Biochemist: The target is an AtuA-like ferredoxin-fold domain-containing protein from Pseudomonadota.

Its sequence is: MAELSVPLHKIAHARAGDKDNRLNISLFPYDPAHWHMLAKQVTPERIREHFSRRKPTSITRHDLPVLGGFNIVLENALGGGVNSSLYLDAHGKCLSFHLLSMPILLSENCNV

The starting nanobody is: EVQLVESGGGLVQPGRSLTLSCAASGFTIDDYLLGWYRQAPGKQRELVAAILLEHIGYADSVKGRFTISRDNAKNSIYLQMNSLRPEDTALYYCAATDLSGRDSYDYWGQGTQVTVSS

A model of the two together, with the target as the first chain:
Amino acid sequence: MAELSVPLHKIAHARAGDKDNRLNISLFPYDPAHWHMLAKQVTPERIREHFSRRKPTSITRHDLPVLGGFNIVLENALGGGVNSSLYLDAHGKCLSFHLLSMPILLSENCNV
Amino acid sequence: EVQLVESGGGLVQPGRSLTLSCAASGFTIDDYLLGWYRQAPGKQRELVAAILLEHIGYADSVKGRFTISRDNAKNSIYLQMNSLRPEDTALYYCAATDLSGRDSYDYWGQGTQVTVSS
């Protein structure tokens, strides 16, 4: 019980954008010291599981270590099912909020 | 047509300053990841400074000496280089990347040479 699980929004913020049928989510930890921890946990595999209801066909995470963040591209997240004609504002914000609900383990280095 | 045009390079003595400029045309810079890269002879191209929205970052080797900025009215970004060292000698490129594109093409300028020598 040395690990604490928090939603990602407690330690990071995100902003969504789109072009064509793609959604990008720019993710930035509030504290740059958390970058490596988030790189290990916010993986394409975990993102796919977290977004499984929306059935994205491809997920790519681009690491932006110099900026201290990430850019996550989800294919077909706007074109999944009947929502292919929707744009950025409503669906992009919902998807970035959904990403920010991902549980993150805050590892403890305590000797137990 | 998308173009990035760098200017401001030159030969300078160690400890001096230069300002590089990059003018963009054919797109507005506000939706792009914008950056300055450099490549010294025999070395890989490396990111020096980047700006995305309100986020700015620097390579460790230039922190505290270089400052990236943008001017939306001129559709341009700048790199202020202070306290220049011989190891800063390189061809400097401006680049723009569309983060929402599929395998989007990076747009690159032709580069401007900075040489720091006594």

Structural biologist: All structures and outcomes here come from computed predictions, not from measurements.

Biochemist: What does S100H do in the first trial?

Structural biologist: Ser100, in the binder's CDR3, rests against target Asp18 and Lys19. The mutation leaves predicted binding about the same, so the parent sequence, our running best, stays. Histidine also reaches target Gly17, Arg22 and Asn24, and hydrogen-bonds with Asp18, Arg22 and Asn24. Why these additions bring no gain is unclear.

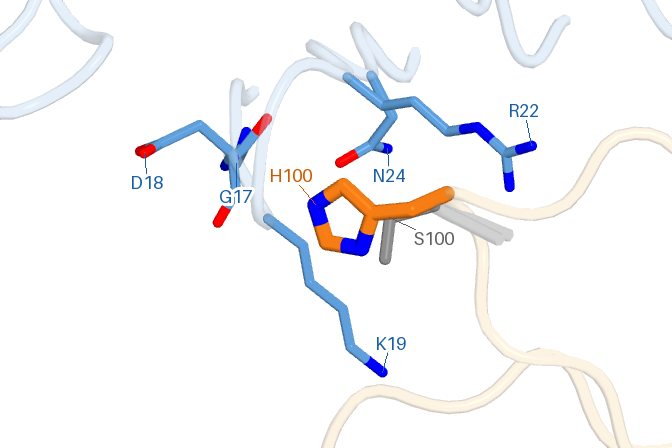
S100H beside target Asp18, Lys19, Arg22 and Asn24, with the old side chain gray, the new one orange and target residues blue. These views use one predicted model apiece and draw its polar contacts as dashes; the text follows the consensus of the predictions, so the two can differ.

Biochemist: What about L99H with S100D?

Structural biologist: Next to Ser100, binder Leu99 lies against target Asn71 and makes a backbone hydrogen bond to it. The pair is predicted to diminish binding greatly and is dropped. The nanobody can no longer be placed reliably, so neither mutation can be singled out.

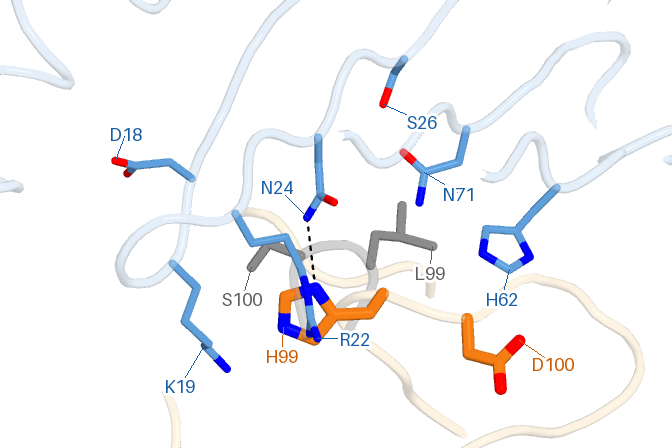
L99H and S100D with target Asp18, Lys19, Asn24 and Asn71.

Biochemist: And L52I, in CDR2?

Structural biologist: Binder Leu52 contacts target Leu67. Isoleucine sharply diminishes predicted binding, so leucine stays. There is no trustworthy pose to inspect, but a side chain that branches closer to the backbone may fit poorly here.

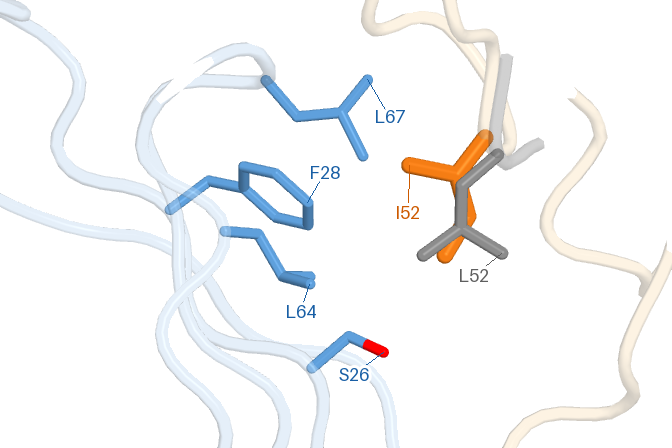
L52I with target Ser26, Phe28, Leu64 and Leu67.

Biochemist: How does R102A fare?

Structural biologist: CDR3's Arg102 hydrogen-bonds through its backbone to target Arg22. Binding is predicted to hold steady, and the parent sequence stands. Alanine only grazes target His62, which suggests that the arginine side chain contributes little overall.

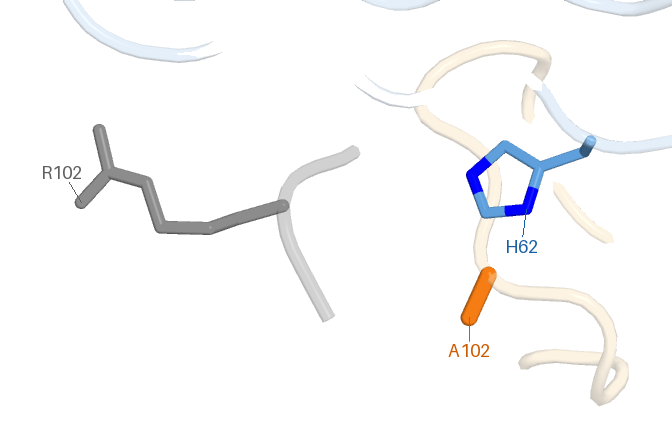
R102A near target His62, with the old binder overlaid on the new pose.

Biochemist: What happens with D30E and S100A together?

Structural biologist: Asp30, in CDR1, has no consistent target contact, while Ser100 meets target Asp18 and Lys19. This pair is predicted to boost binding, and both enter the parent sequence. Glu30 still finds no steady partner. Ala100 keeps serine's contacts, adding target Asn24 and a backbone hydrogen bond to Arg22. Elsewhere, binder Asp31 gains a salt bridge to target Arg15, and binder Leu99 reaches Asn24. CDR3 may sit more snugly, though the trial doesn't separate the mutations.

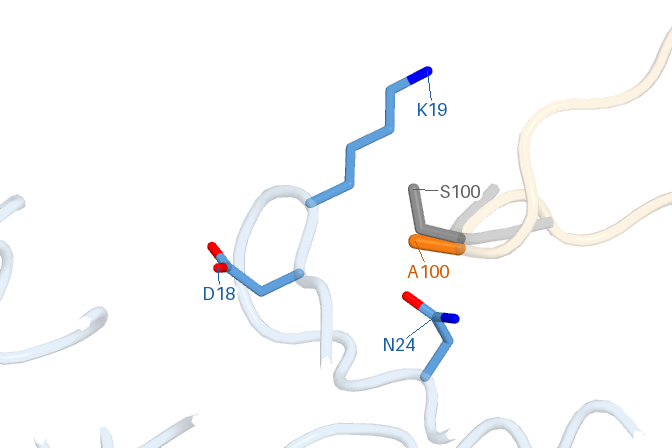
S100A with target Asp18, Lys19 and Asn24.

Biochemist: And I51V with D98G?

Structural biologist: CDR2's Ile51 just brushes target Leu67, and CDR3's Asp98 forms a salt bridge with target Lys19. Modelled binding is diminished, so neither is kept. Valine brushes Leu67 too, but glycine has no stable contact. Losing the charge pair is a plausible cause, although a valine effect can't be excluded.

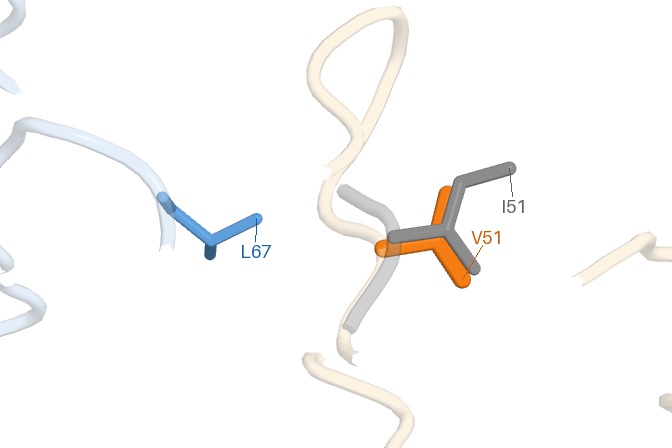
I51V beside target Leu67.

Biochemist: What does L53F do?

Structural biologist: Leu53, in CDR2, leans on target Arg15. Phenylalanine is predicted to boost binding and is carried forward. It has the same partner, and its flat ring probably offers a better surface for arginine's planar, positively charged end.

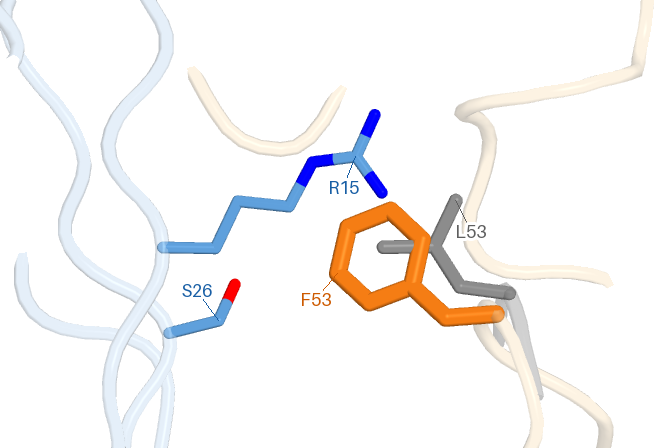
L53F with target Arg15 and Ser26.

Biochemist: How about F53Q with H55E?

Structural biologist: Binder Phe53 lies against target Arg15, and His55, also in CDR2, against target Phe28. Together the mutations are expected to diminish binding, and they are set aside. Both contacts persist, with new hydrogen bonds from Gln53 to Arg15 and from Glu55 to target His13. Binder Leu33 also meets target Leu67, and binder Gly101 makes a backbone hydrogen bond to target Arg22. These additions apparently can't make up for the lost rings.

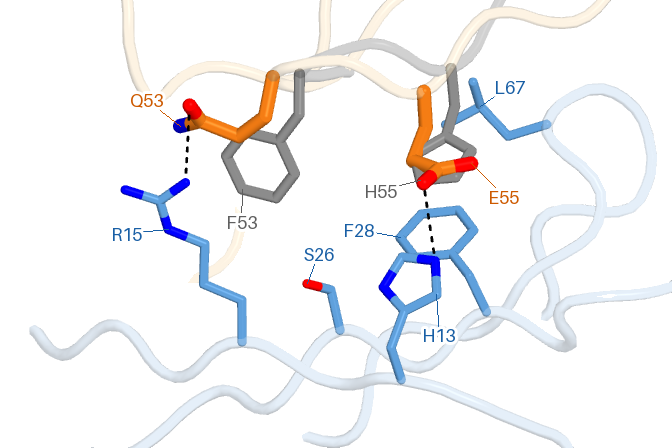
F53Q and H55E with target His13, Arg15 and Phe28.

Biochemist: And methionines, L52M and H55M?

Structural biologist: In the current parent sequence, Leu52 and His55 both touch target Phe28. Predicted binding is greatly diminished, so both original residues stay. The methionines still reach Phe28, and Met52 adds target Leu67, while binder Leu99 loses target Asn24. Flexible chains may fit this patch less precisely, but the contacts hardly explain so large a drop.

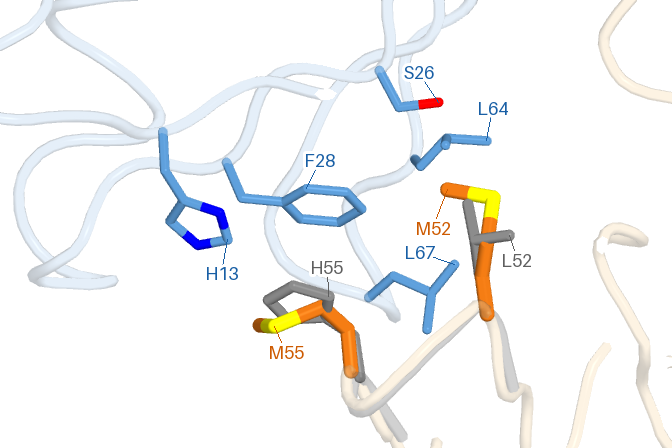
L52M and H55M with target Phe28, Leu64 and Leu67.

Biochemist: What comes of R102P?

Structural biologist: Binder Arg102 now forms a salt bridge with target Glu75 but also presses against the like-charged target Arg22. No real change in binding is predicted, and the parent sequence stands. Proline touches Arg22, and binder Asp103 gains a hydrogen bond to target His62. Removing an attraction and a repulsion together may roughly cancel out.

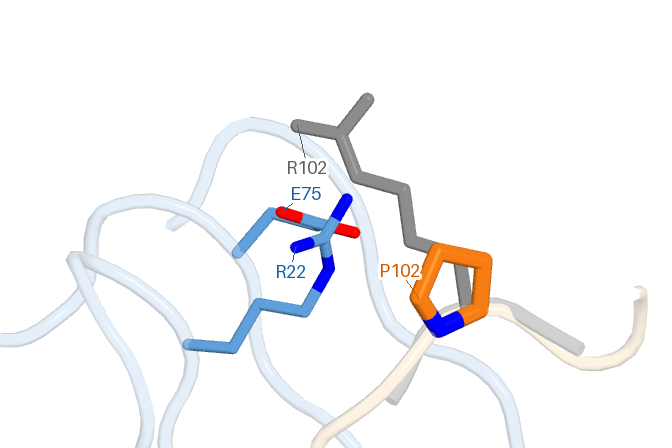
R102P with target Arg22 and Glu75.

Biochemist: What about I51W with A100N?

Structural biologist: Binder Ile51 skims target Leu67, and Ala100 contacts target Asp18 and Lys19, with a backbone hydrogen bond to Arg22. The combination is predicted to diminish binding and is discarded. The new residues make the same contacts as the old, leaving the cause unexplained.

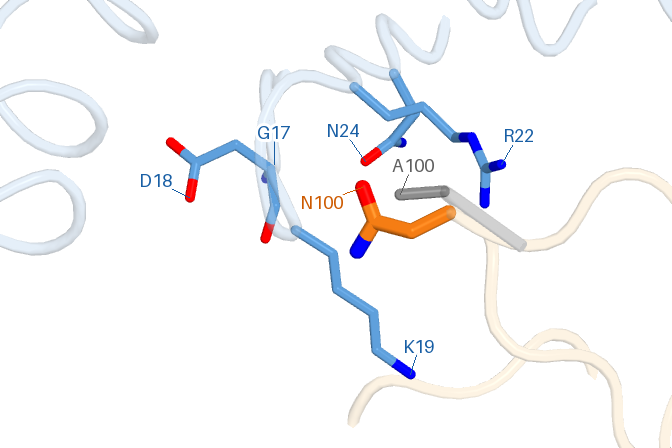
A100N with target Asp18, Lys19, Arg22 and Asn24.

Biochemist: How does L99F fare?

Structural biologist: Binder Leu99 nestles against target Asn24 and Asn71, its backbone hydrogen-bonded to the latter. Phenylalanine diminishes computed binding, so leucine remains. The ring touches target His62, Leu64 and Asn71, but the hydrogen bond and the Asn24 contact disappear. Binder Leu52 also loses target Phe28, and binder Ala100 loses target Asp18. The extra bulk seems to shift the nanobody.

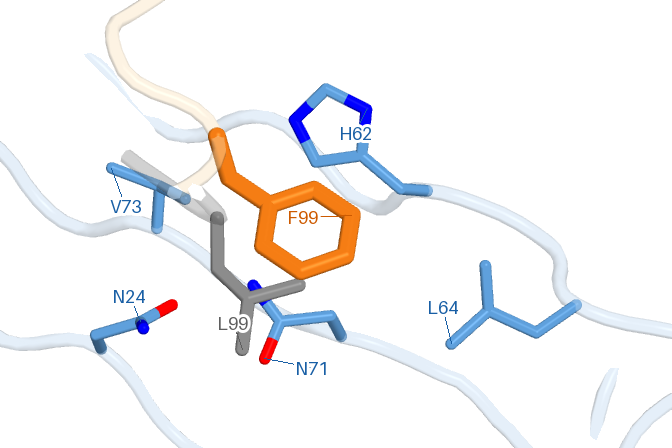
L99F with target Asn24, His62, Leu64 and Asn71, the old binder overlaid on the new pose.

Biochemist: And G57N with G101N?

Structural biologist: CDR2's Gly57 lightly touches target Val66 and Leu67, as CDR3's Gly101 does target Arg22. These mutations are predicted to diminish binding severely and aren't kept. No dependable pose emerges. Either site might lack room for asparagine or favor a backbone shape that glycine adopts more easily.

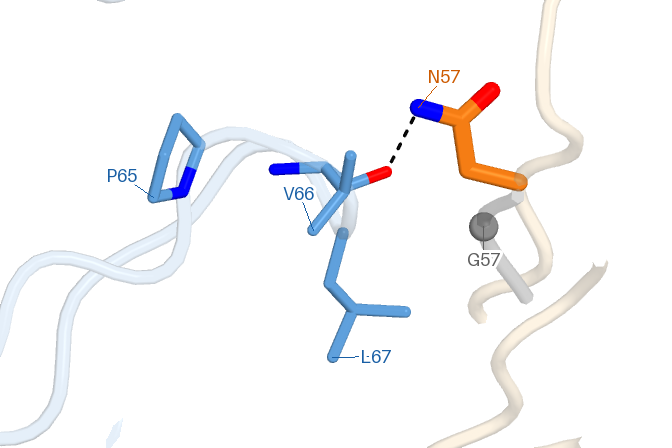
G57N with target Pro65, Val66 and Leu67.

Biochemist: And G101Y with R102P?

Structural biologist: Binder Gly101 has that faint contact with target Arg22, while Arg102 sits by target Arg22 and pairs with Glu75. The prediction is a boost in binding, and both join the parent sequence. Tyr101 lies against target Lys19 and Arg22 and hydrogen-bonds to Asp20. Pro102 settles on target His62 and Val73, though binder Ala100 loses target Asp18. Since R102P alone is neutral, tyrosine appears to make the difference, perhaps by covering those long side chains with help from a proline-stiffened loop.

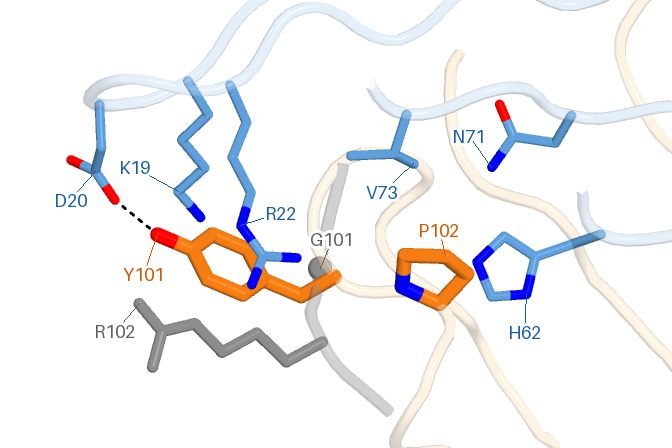
G101Y and R102P with target Lys19, Asp20, Arg22, His62 and Val73, the old binder overlaid on the new pose.

Biochemist: What does F53S do?

Structural biologist: The binder's Phe53 ring still rests on target Arg15. Serine is predicted to diminish binding and is passed over. It hydrogen-bonds to Arg15 but gives up the packing, suggesting that broad contact with this arginine matters more than a polar bond.

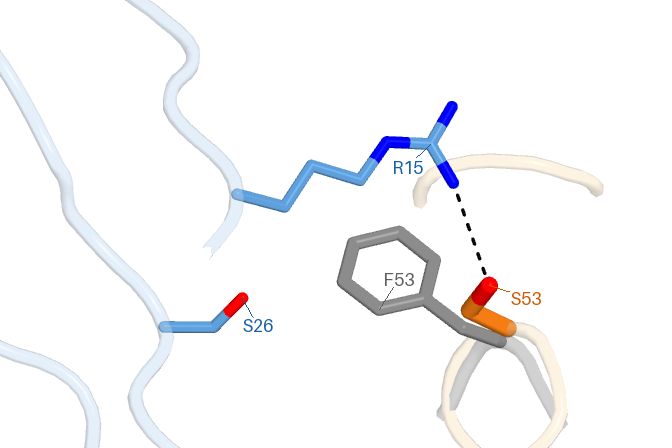
F53S with target Arg15 and Ser26.

Biochemist: And F53Y, at that same contact with target Arg15?

Structural biologist: Predicted binding is essentially unchanged, so the binder keeps Phe53. Tyrosine lies against the arginine too. The ring seems to be the useful feature, with the hydroxyl adding little.

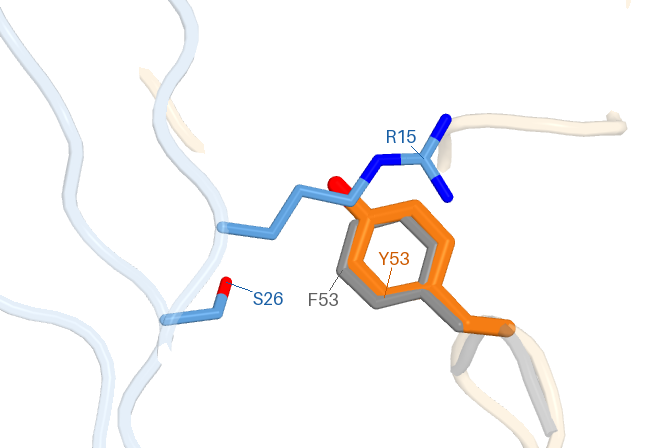
F53Y with target Arg15 and Ser26.

Biochemist: What happens with L52H and L99P?

Structural biologist: Binder Leu52 meets target Phe28, and Leu99 meets target Asn24 and Asn71. The pair diminishes modelled binding, and both leucines stay. His52 touches target Phe28 and Leu67 and hydrogen-bonds to Ser26. Pro99 retains Asn24 and the backbone hydrogen bond to Asn71 but no longer packs against Asn71. Target Arg15 switches its salt bridge from binder Asp31 to Glu54. A poorer fit at either leucine site could be responsible.

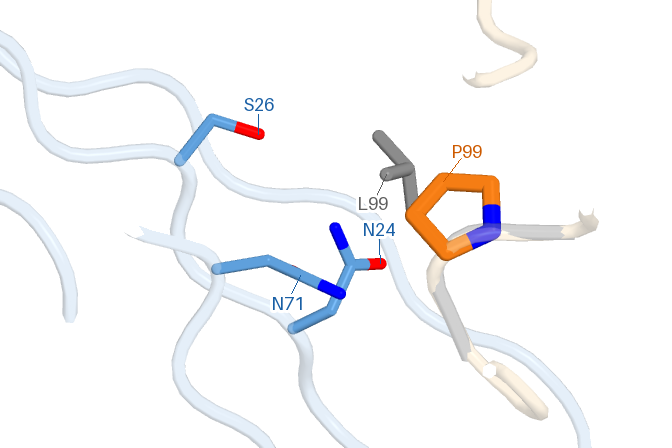
L99P with target Asn24, Ser26 and Asn71.

Biochemist: How about A50W with Y58K?

Structural biologist: In CDR2, Ala50 sits against target Leu67, and Tyr58 grazes target Val66. Binding is predicted to diminish steeply, so the parent sequence is retained. The variant's placement is uncertain. Tryptophan may overfill alanine's space, but the lysine could contribute as well.

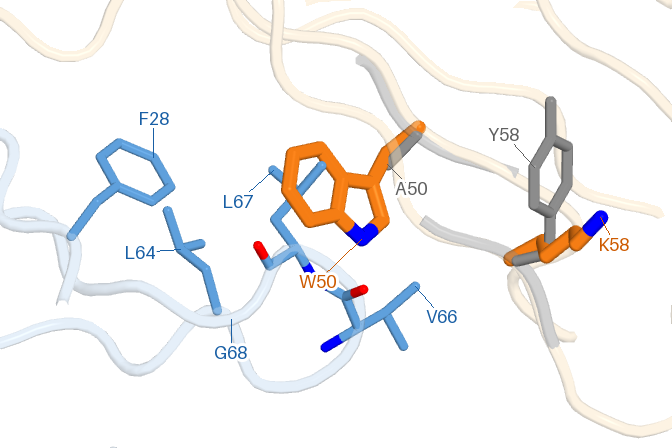
A50W and Y58K near target Phe28, Val66 and Leu67, with the variant overlaid on the earlier design's pose.

Biochemist: What does D31N do?

Structural biologist: CDR1's Asp31 forms a salt bridge with target Arg15. Expected binding stays about level, and aspartate is kept. Asparagine scarcely reaches Arg15, so this charge pair seems dispensable, perhaps because water competes for it.

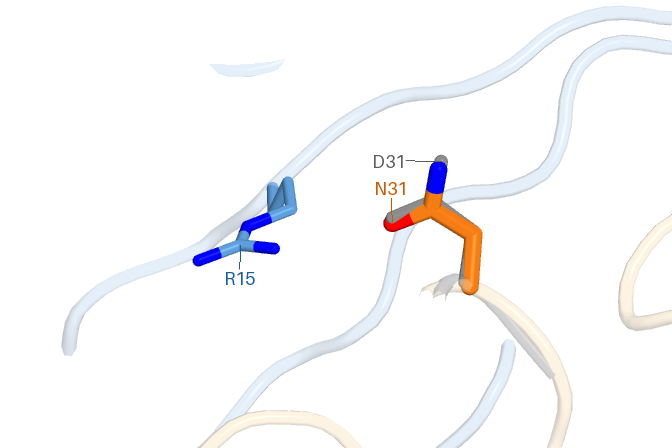
D31N beside target Arg15.

Biochemist: Which design comes out best overall?

Structural biologist: The one carrying D30E, L53F, S100A, G101Y and R102P. Together they are predicted to boost binding greatly over the start, and the interface is modelled with confidence.

Its sequence is: EVQLVESGGGLVQPGRSLTLSCAASGFTIEDYLLGWYRQAPGKQRELVAAILFEHIGYADSVKGRFTISRDNAKNSIYLQMNSLRPEDTALYYCAATDLAYPDSYDYWGQGTQVTVSS

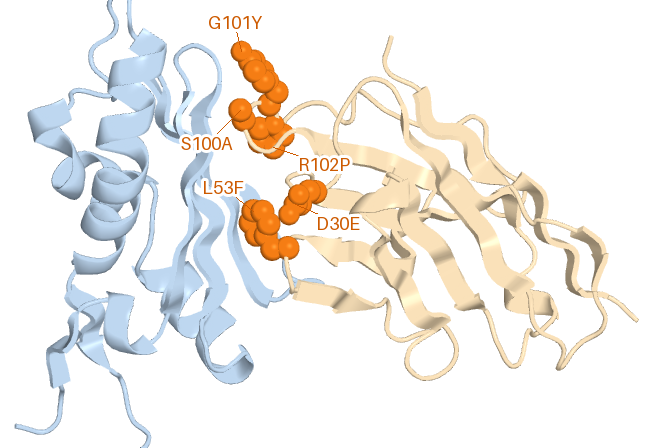
The whole final complex, with the target pale blue, the binder pale orange and side chains that differ from the start as orange spheres.

Biochemist: So what does this target want from a binder?

Structural biologist: The predictions favor well-fitted packing, with aromatic rings against the target's basic side chains. That means phenylalanine or tyrosine at binder position 53 for target Arg15, and tyrosine at 101 for target Lys19, Asp20 and Arg22, accompanied by proline at 102 on target His62 and Val73.

In the rest of CDR3, they favor leucine at 99 against target Asn24 and Asn71, and alanine at 100, with backbone hydrogen bonds to Asn71 and Arg22 respectively. Binder Asp98's salt bridge to target Lys19 looks worth keeping, whereas the charge on binder Asp31 seems optional. The target's hydrophobic patch of Phe28, Val66 and Leu67 is covered by framework Leu47 and CDR2's Ala50, Leu52 and His55.

They argue against isoleucine at 52, serine at 53 and phenylalanine at 99. Bulk at 50, methionines at 52 and 55, histidine at 99 with aspartate at 100, and asparagines at 57 and 101 also look risky, though that evidence comes from paired mutations. Extra hydrogen bonds alone don't reliably boost predicted binding here, especially when they cost a well-placed ring or leucine.